Cytochrome c oxidase subunit VIb is a small component of the last enzyme in the mitochondrial respiratory chain. The target was this subunit, or possibly one domain of it, from a fungus of the Agaricomycotina. Its binding site was largely helical, with aromatic and aliphatic side chains lying among charged ones.

Target sequence: MSSAAPKRDDRKRCWDSRDAYFLCLDKANLLAPGSETGSTCAKERKGYEASCAKSWVEYFDKRRVLDARQKAMVAAQEEQNKSRQR

Starting design, a 63-residue minibinder: HSSNLSKAEKADLIAILQKLLKKLQKLRKKLEAMADGSDDIMEKLSEVQNEINIINEIIEDLQ

The two are predicted to dock like this:
Amino acid sequence: MSSAAPKRDDRKRCWDSRDAYFLCLDKANLLAPGSETGSTCAKERKGYEASCAKSWVEYFDKRRVLDARQKAMVAAQEEQNKSRQR
Amino acid sequence: HSSNLSKAEKADLIAILQKLLKKLQKLRKKLEAMADGSDDIMEKLSEVQNEINIINEIIEDLQ
């Protein structure tokens, strides 16, 4: 943890910056944090990392990937079920 | 019950949160040792405790 104690508006700033970065990834059709190329979402990522403790960034990044992969597995299973013939 | 994630995936997320929790608990102890009744220290203690409570709630939901 950094040397500064967390404050109420620091948490709001962290959550808001996370949301802005993840929205940017959504608009770019990118799933995984860190998969962006060039300067895509770089400003948003920088703000997110500056606003949140490192462990929160690690948690939110991992949670995003896990949630999205689960959603993709459910969608893939539904598509497979539609195509099966018995 | 709390999530569709696998047991292993939940454990990974909990481990990350536990690292943060340990850092916050250390900070809380430092602030408690510095406690002199001042509003500044007491406000920082309150915010640290609030963040600890949020993390514990998330861990509980993952289990």

The binder's first helix laid Leu13, Ile16, Leu17 and Leu20 along a target surface that included Trp56, Tyr59, Lys62 and Leu66. Its second helix met the target's Trp56, Lys7, Arg8 and Arg11. All structures and effects on binding were computed, and none was tested by experiment. Each trial introduced mutations into the best binder so far, called the working design, and was compared with it.

## Trial 1: Position 51

The mutation glutamate 51 to aspartate shortened a second-helix side chain that hydrogen-bonded to the target's Trp56. Predicted affinity fell far below that of the working design. No reliable pose emerged, but a carboxylate with one methylene less of reach may have fallen short of the indole.

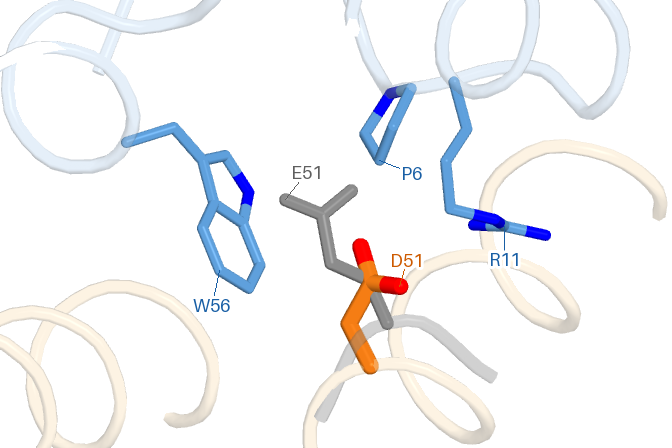
Glutamate 51 (gray) to aspartate (orange), laid onto the earlier pose, with target Pro6, Arg11 and Trp56 (blue). In every panel, a dashed line is a polar contact in that particular model; the discussion ignores those that don't recur across predictions.

## Trial 2: Positions 17 and 51

Leucine 17 to valine was combined with glutamate 51 to aspartate. The leucine had rested against target Trp56 and Tyr59, and the glutamate had bonded to Trp56. With this pair, modelled binding weakened greatly. The binder could not be placed with confidence, and since the aspartate had been damaging alone, the valine's effect remained unknown.

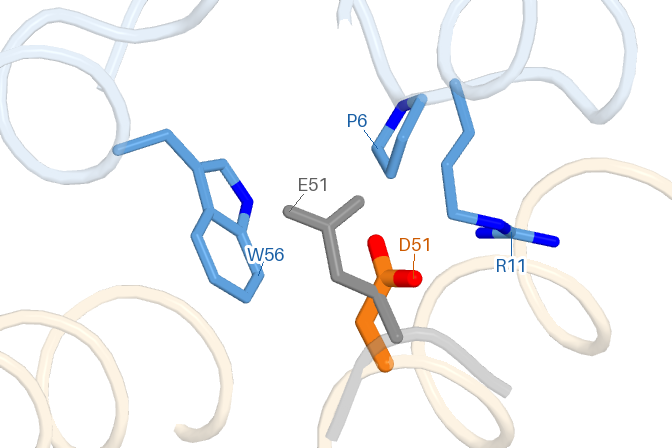
Glutamate 51 to aspartate on the earlier pose, near target Pro6, Arg11 and Trp56.

## Trial 3: Positions 20 and 47

Leucine 20 to lysine altered a contact with target Ser55 and Trp56, while glutamate 47 to leucine replaced a residue that touched target Lys7 and hydrogen-bonded to the Arg8 backbone. Once both were made, binding was expected to decrease sharply. No dependable pose resulted. Burying a charge and removing an acid from basic surroundings were both plausible costs.

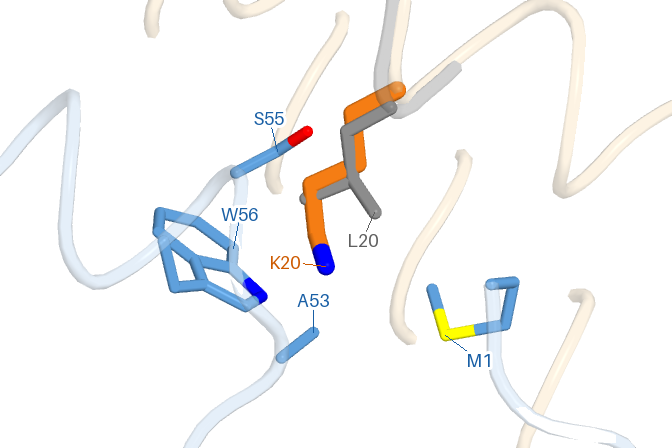
Leucine 20 to lysine on the earlier pose, beside target Ser55 and Trp56.

## Trial 4: Positions 5 and 16

Leucine 5 to isoleucine changed a loop residue lying on target Arg63 and Leu66, and isoleucine 16 to glutamate changed a helical one contacting target Glu58, Tyr59 and Lys62. By the model's reckoning, the variant was a much weaker binder. Its placement was uncertain, though an acid in a nonpolar position beside target Glu58 seemed the likelier liability.

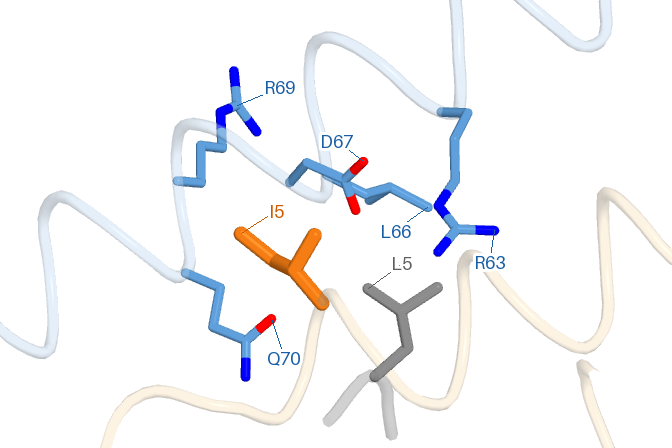
Leucine 5 to isoleucine on the earlier pose, near target Arg63, Leu66 and Gln70.

## Trial 5: Positions 9 and 54

Glutamate 9 to glutamine and isoleucine 54 to asparagine affected one residue on each helix, touching target Leu66 and Arg11 respectively. In this event, affinity was predicted to decrease. The binder adopted another pose, in which neither new residue held a lasting contact. Loss of the isoleucine's nonpolar bulk may have contributed, although the mutations were not separated.

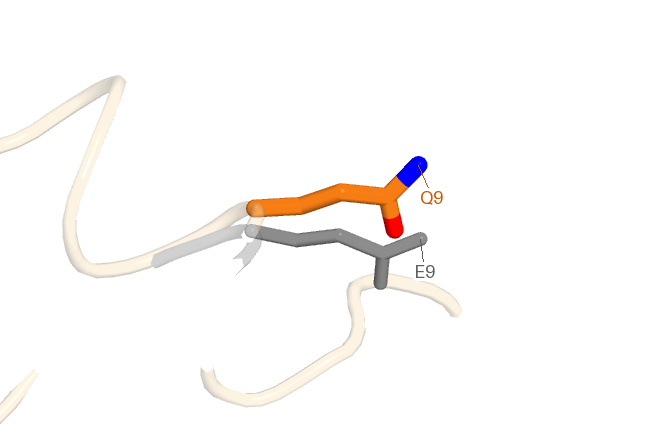
Glutamate 9 to glutamine, with the old binder laid onto the new pose.

## Trial 6: Position 17

Leucine 17 to phenylalanine enlarged the side chain facing target Trp56 and Tyr59. Computed affinity was greatly diminished, and no credible pose was found. The space beside those two aromatic residues probably could not accommodate another rigid ring.

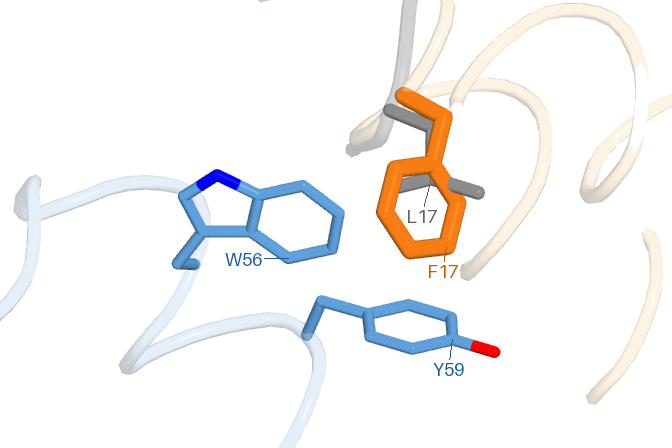
Leucine 17 to phenylalanine on the earlier pose, against target Trp56 and Tyr59.

## Trial 7: Positions 47 and 50

Glutamate 47 to aspartate and asparagine 50 to aspartate lay a turn apart on the second helix. The glutamate had engaged target Lys7 and the Arg8 backbone, whereas the asparagine only grazed target Arg11. With these mutations, predicted binding improved, and both entered the working design.

Asp47 kept the Lys7 contact but lost the hydrogen bond, Asp50 remained peripheral, and the binder's Glu51 gained a salt bridge to target Arg11. Extra negative charge plausibly suited this basic stretch, but neither mutation could be credited alone.

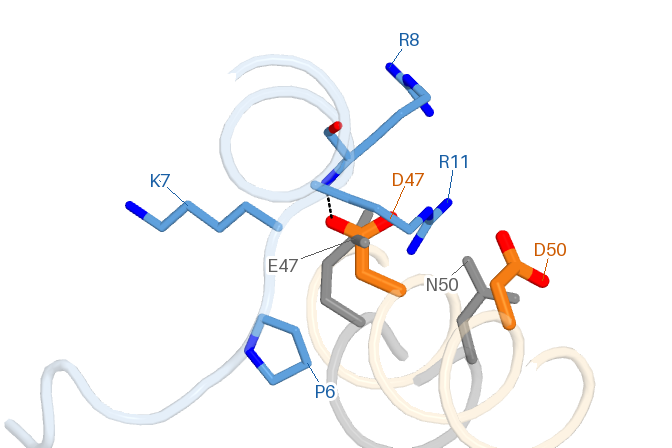
Glutamate 47 to aspartate and asparagine 50 to aspartate, with target Lys7, Arg8 and Arg11.

## Trial 8: Positions 9 and 24

Glutamate 9 to leucine was paired with leucine 24 to glutamate on the first helix. Glu9 now touched target Leu66 and formed a salt bridge with Arg69, while Leu24 lay on target Pro6. Once these were exchanged, binding was expected to drop steeply.

Leu9 kept only the Leu66 contact, and Glu24 found no stable partner. The pose shifted, separating binder Asp12, Leu27 and Asp47 from target Lys62, Ala5 and Lys7 respectively. Local losses had apparently spread across the interface.

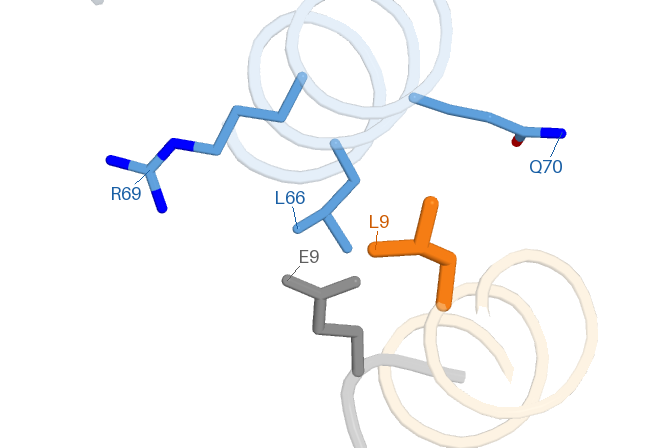
Glutamate 9 to leucine, with target Leu66, Arg69 and Gln70.

## Trial 9: Positions 20 and 47

Leucine 20 to histidine changed the residue on target Ser55 and Trp56, and aspartate 47 to glutamate lengthened the one on target Lys7. By the model's reckoning, the variant bound about as well as the working design, which was kept.

Both residues preserved those contacts, suggesting that a histidine ring could stand in for leucine. Glu47 approached the like-charged target Asp10, a possible penalty that new packing of binder Ile54 on target Trp56 may have offset.

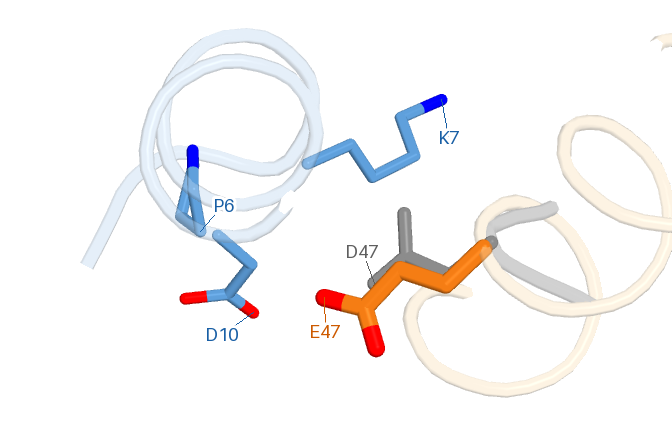
Aspartate 47 to glutamate, with the old binder laid onto the new pose near target Lys7 and Asp10.

## Trial 10: Positions 54 and 62

Isoleucine 54 to histidine and leucine 62 to phenylalanine replaced second-helix residues that, respectively, leaned on target Arg11 and brushed target Arg63. In this case, a large fall in affinity was predicted. The binder lay differently, with neither ring steadily engaged. As in trial 5, losing Ile54 accompanied a changed pose, which suggested, without proving, that it helped seat the helix.

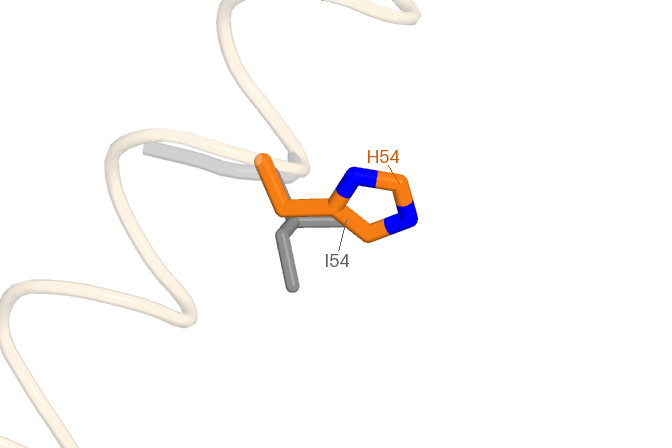
Isoleucine 54 to histidine, with the old binder laid onto the new pose.

## Trial 11: Position 51

Glutamate 51 to methionine replaced a residue that touched target Pro6 and Trp56, hydrogen-bonded to the latter and formed a salt bridge with Arg11. Estimated affinity diminished relative to the working design. Methionine lay against target Arg11, Trp15 and Trp56, but this packing apparently did not repay the lost polar bonds.

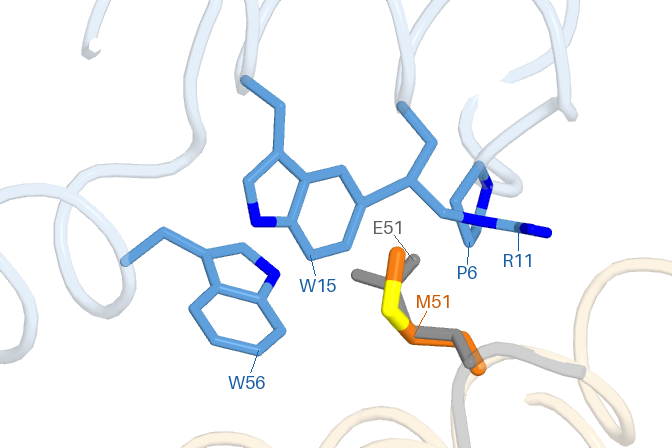
Glutamate 51 to methionine, among target Pro6, Arg11, Trp15 and Trp56.

## Trial 12: Positions 17 and 40

Leucine 17 to tyrosine, at the contact with target Trp56 and Tyr59, came with aspartate 40 to methionine, at a second-helix position with no regular target partner. With both, computed binding weakened markedly. No trustworthy pose was obtained. The resemblance to the phenylalanine result pointed to crowding at position 17, though a contribution from Met40 could not be excluded.

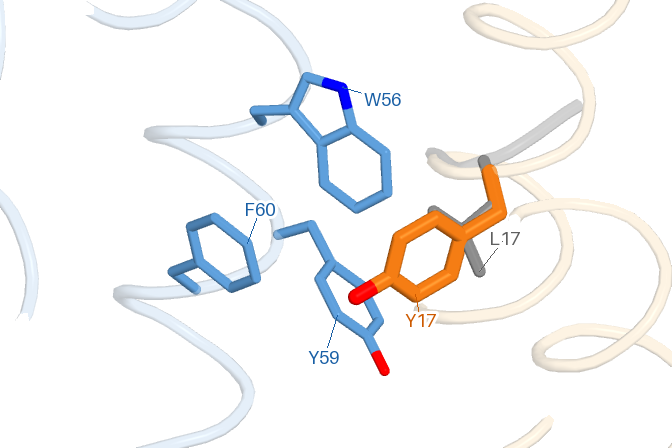
Leucine 17 to tyrosine on the earlier pose, beside target Trp56, Tyr59 and Phe60.

## Trial 13: Positions 16 and 50

Isoleucine 16 to threonine altered the contact with target Glu58, Tyr59 and Lys62, while aspartate 50 to asparagine neutralized a residue at the fringe of target Arg11. Once both were introduced, binding was expected to decrease substantially. The pose changed, and neither residue stayed in contact. Reduced nonpolar surface, reduced charge or both could have been responsible.

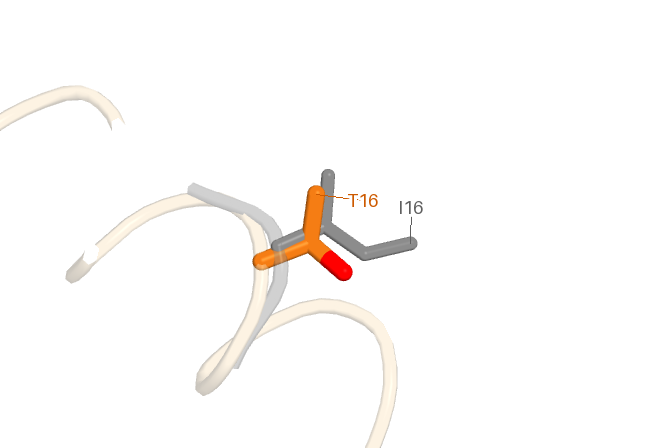
Isoleucine 16 to threonine, with the old binder laid onto the new pose.

## Trial 14: Position 51

Glutamate 51 to tryptophan put an indole in place of the acid that engaged target Pro6, Arg11 and Trp56. By the model's reckoning, this made a stronger binder, and it became the working design.

Trp51 spread across target Pro6, Asp10, Arg11, Trp15 and Trp56 and hydrogen-bonded to the Lys7 backbone. The salt bridge was therefore dispensable. The position seemed to reward reach combined with a polar anchor, of which aspartate lacked the first and methionine the second.

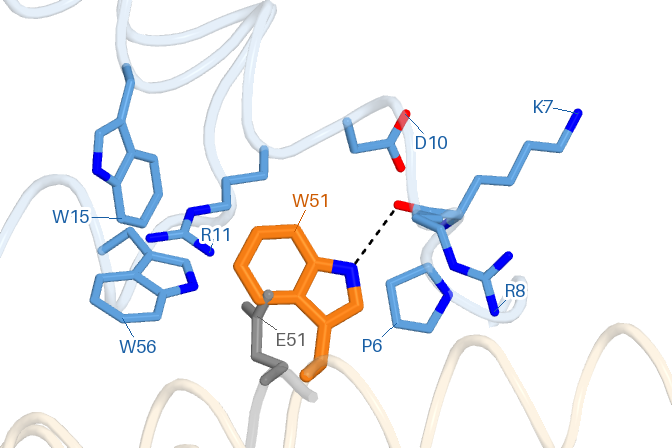
Glutamate 51 to tryptophan, with target Pro6, Lys7, Asp10, Arg11, Trp15 and Trp56.

## Trial 15: Positions 23 and 55

Lysine 23 to aspartate reversed a first-helix charge that scarcely reached target Ser55, and isoleucine 55 to methionine changed a second-helix contact with target Trp56. For this pair, affinity was predicted to decline. Met55 still met Trp56, but Asp23 had no steady partner. Binder Ile16 also lost its contact with target Lys62, and binder Lys19 its salt bridge to target Glu58, so the cost may have lain in a loosened first helix.

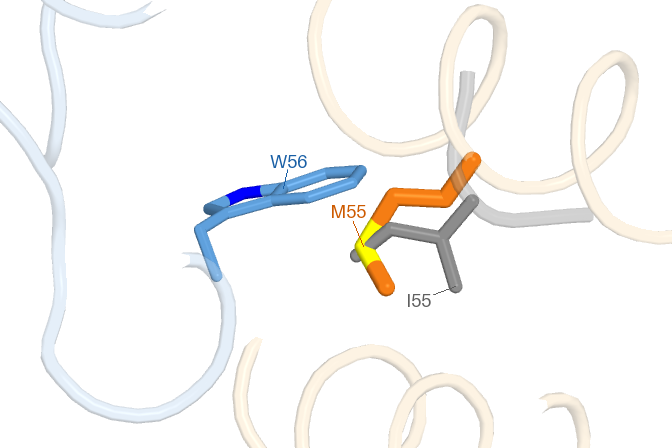
Isoleucine 55 to methionine, beside target Trp56.

## Trial 16: Position 58

Isoleucine 58 to leucine moved the branch point of a second-helix side chain resting on target Trp56. Modelled affinity was lower than the working design's. Leucine touched the same residue, so the contacts did not explain the loss.

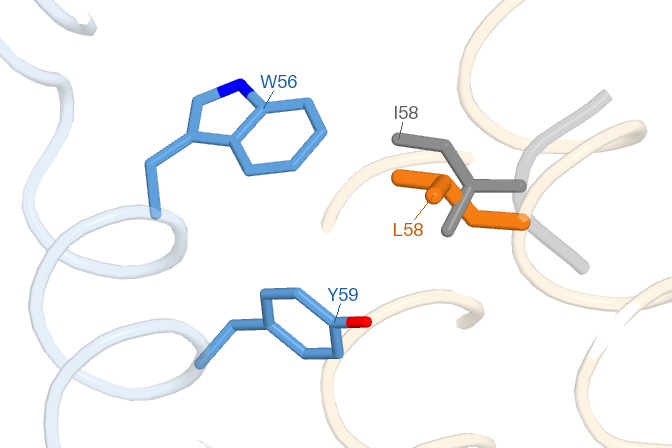
Isoleucine 58 to leucine, with target Trp56 and Tyr59.

## Trial 17: Positions 9 and 55

Glutamate 9 to aspartate and isoleucine 55 to valine each removed a carbon, from residues touching target Leu66 and Trp56 respectively. With these mutations, predicted binding improved, and both were carried forward. Each kept its partner, while binder Leu27 took over from Leu24 against target Pro6. The smaller side chains may have let the helices settle, but the contacts offered no clear cause.

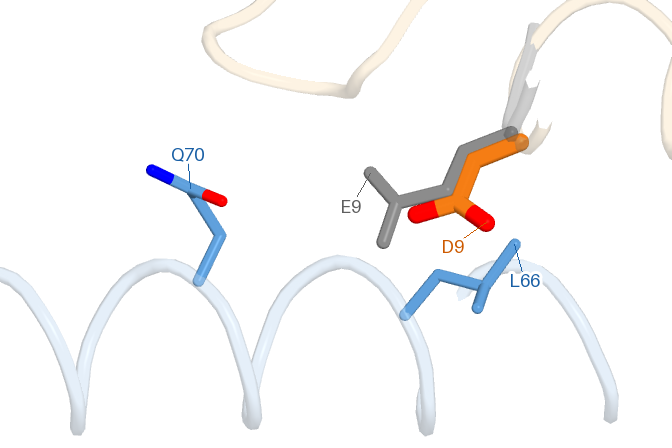
Glutamate 9 to aspartate, with target Leu66 and Gln70.

## The resulting interface

The design from trial 17 was the best overall and was predicted to bind far better than the starting one. It carried Asp9, Asp47, Asp50, Trp51 and Val55.

Final sequence: HSSNLSKADKADLIAILQKLLKKLQKLRKKLEAMADGSDDIMEKLSDVQDWINIVNEIIEDLQ

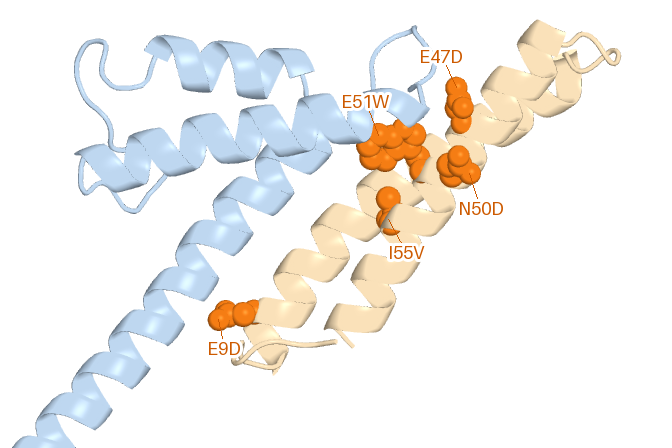
The final complex, with the target pale blue, the binder pale orange and side chains differing from the start as orange spheres.

The predictions favored a closely fitted aliphatic surface around the target's Trp56 and Tyr59, supplied by binder Leu13, Ile16, Leu17 and Leu20 on one helix and Ile54, Val55 and Ile58 on the other. Shape mattered, since leucine was preferred to phenylalanine at 17 and isoleucine to leucine at 58, although histidine appeared tolerable at 20. The only gain traced to a single mutation came from tryptophan at 51, which joined broad packing to a backbone hydrogen bond.

Around this core, the predictions favored acids facing basic residues. In the final model, binder Asp12 paired with target Lys62, and binder Asp47 and Asp50 with target Arg8. Every working design also kept an acid at position 9. The changes to avoid were aromatic rings at 17, aspartate or methionine at 51 and, on the weaker evidence of paired mutations, polar residues at 16 or 54 and charges at 20 or 24.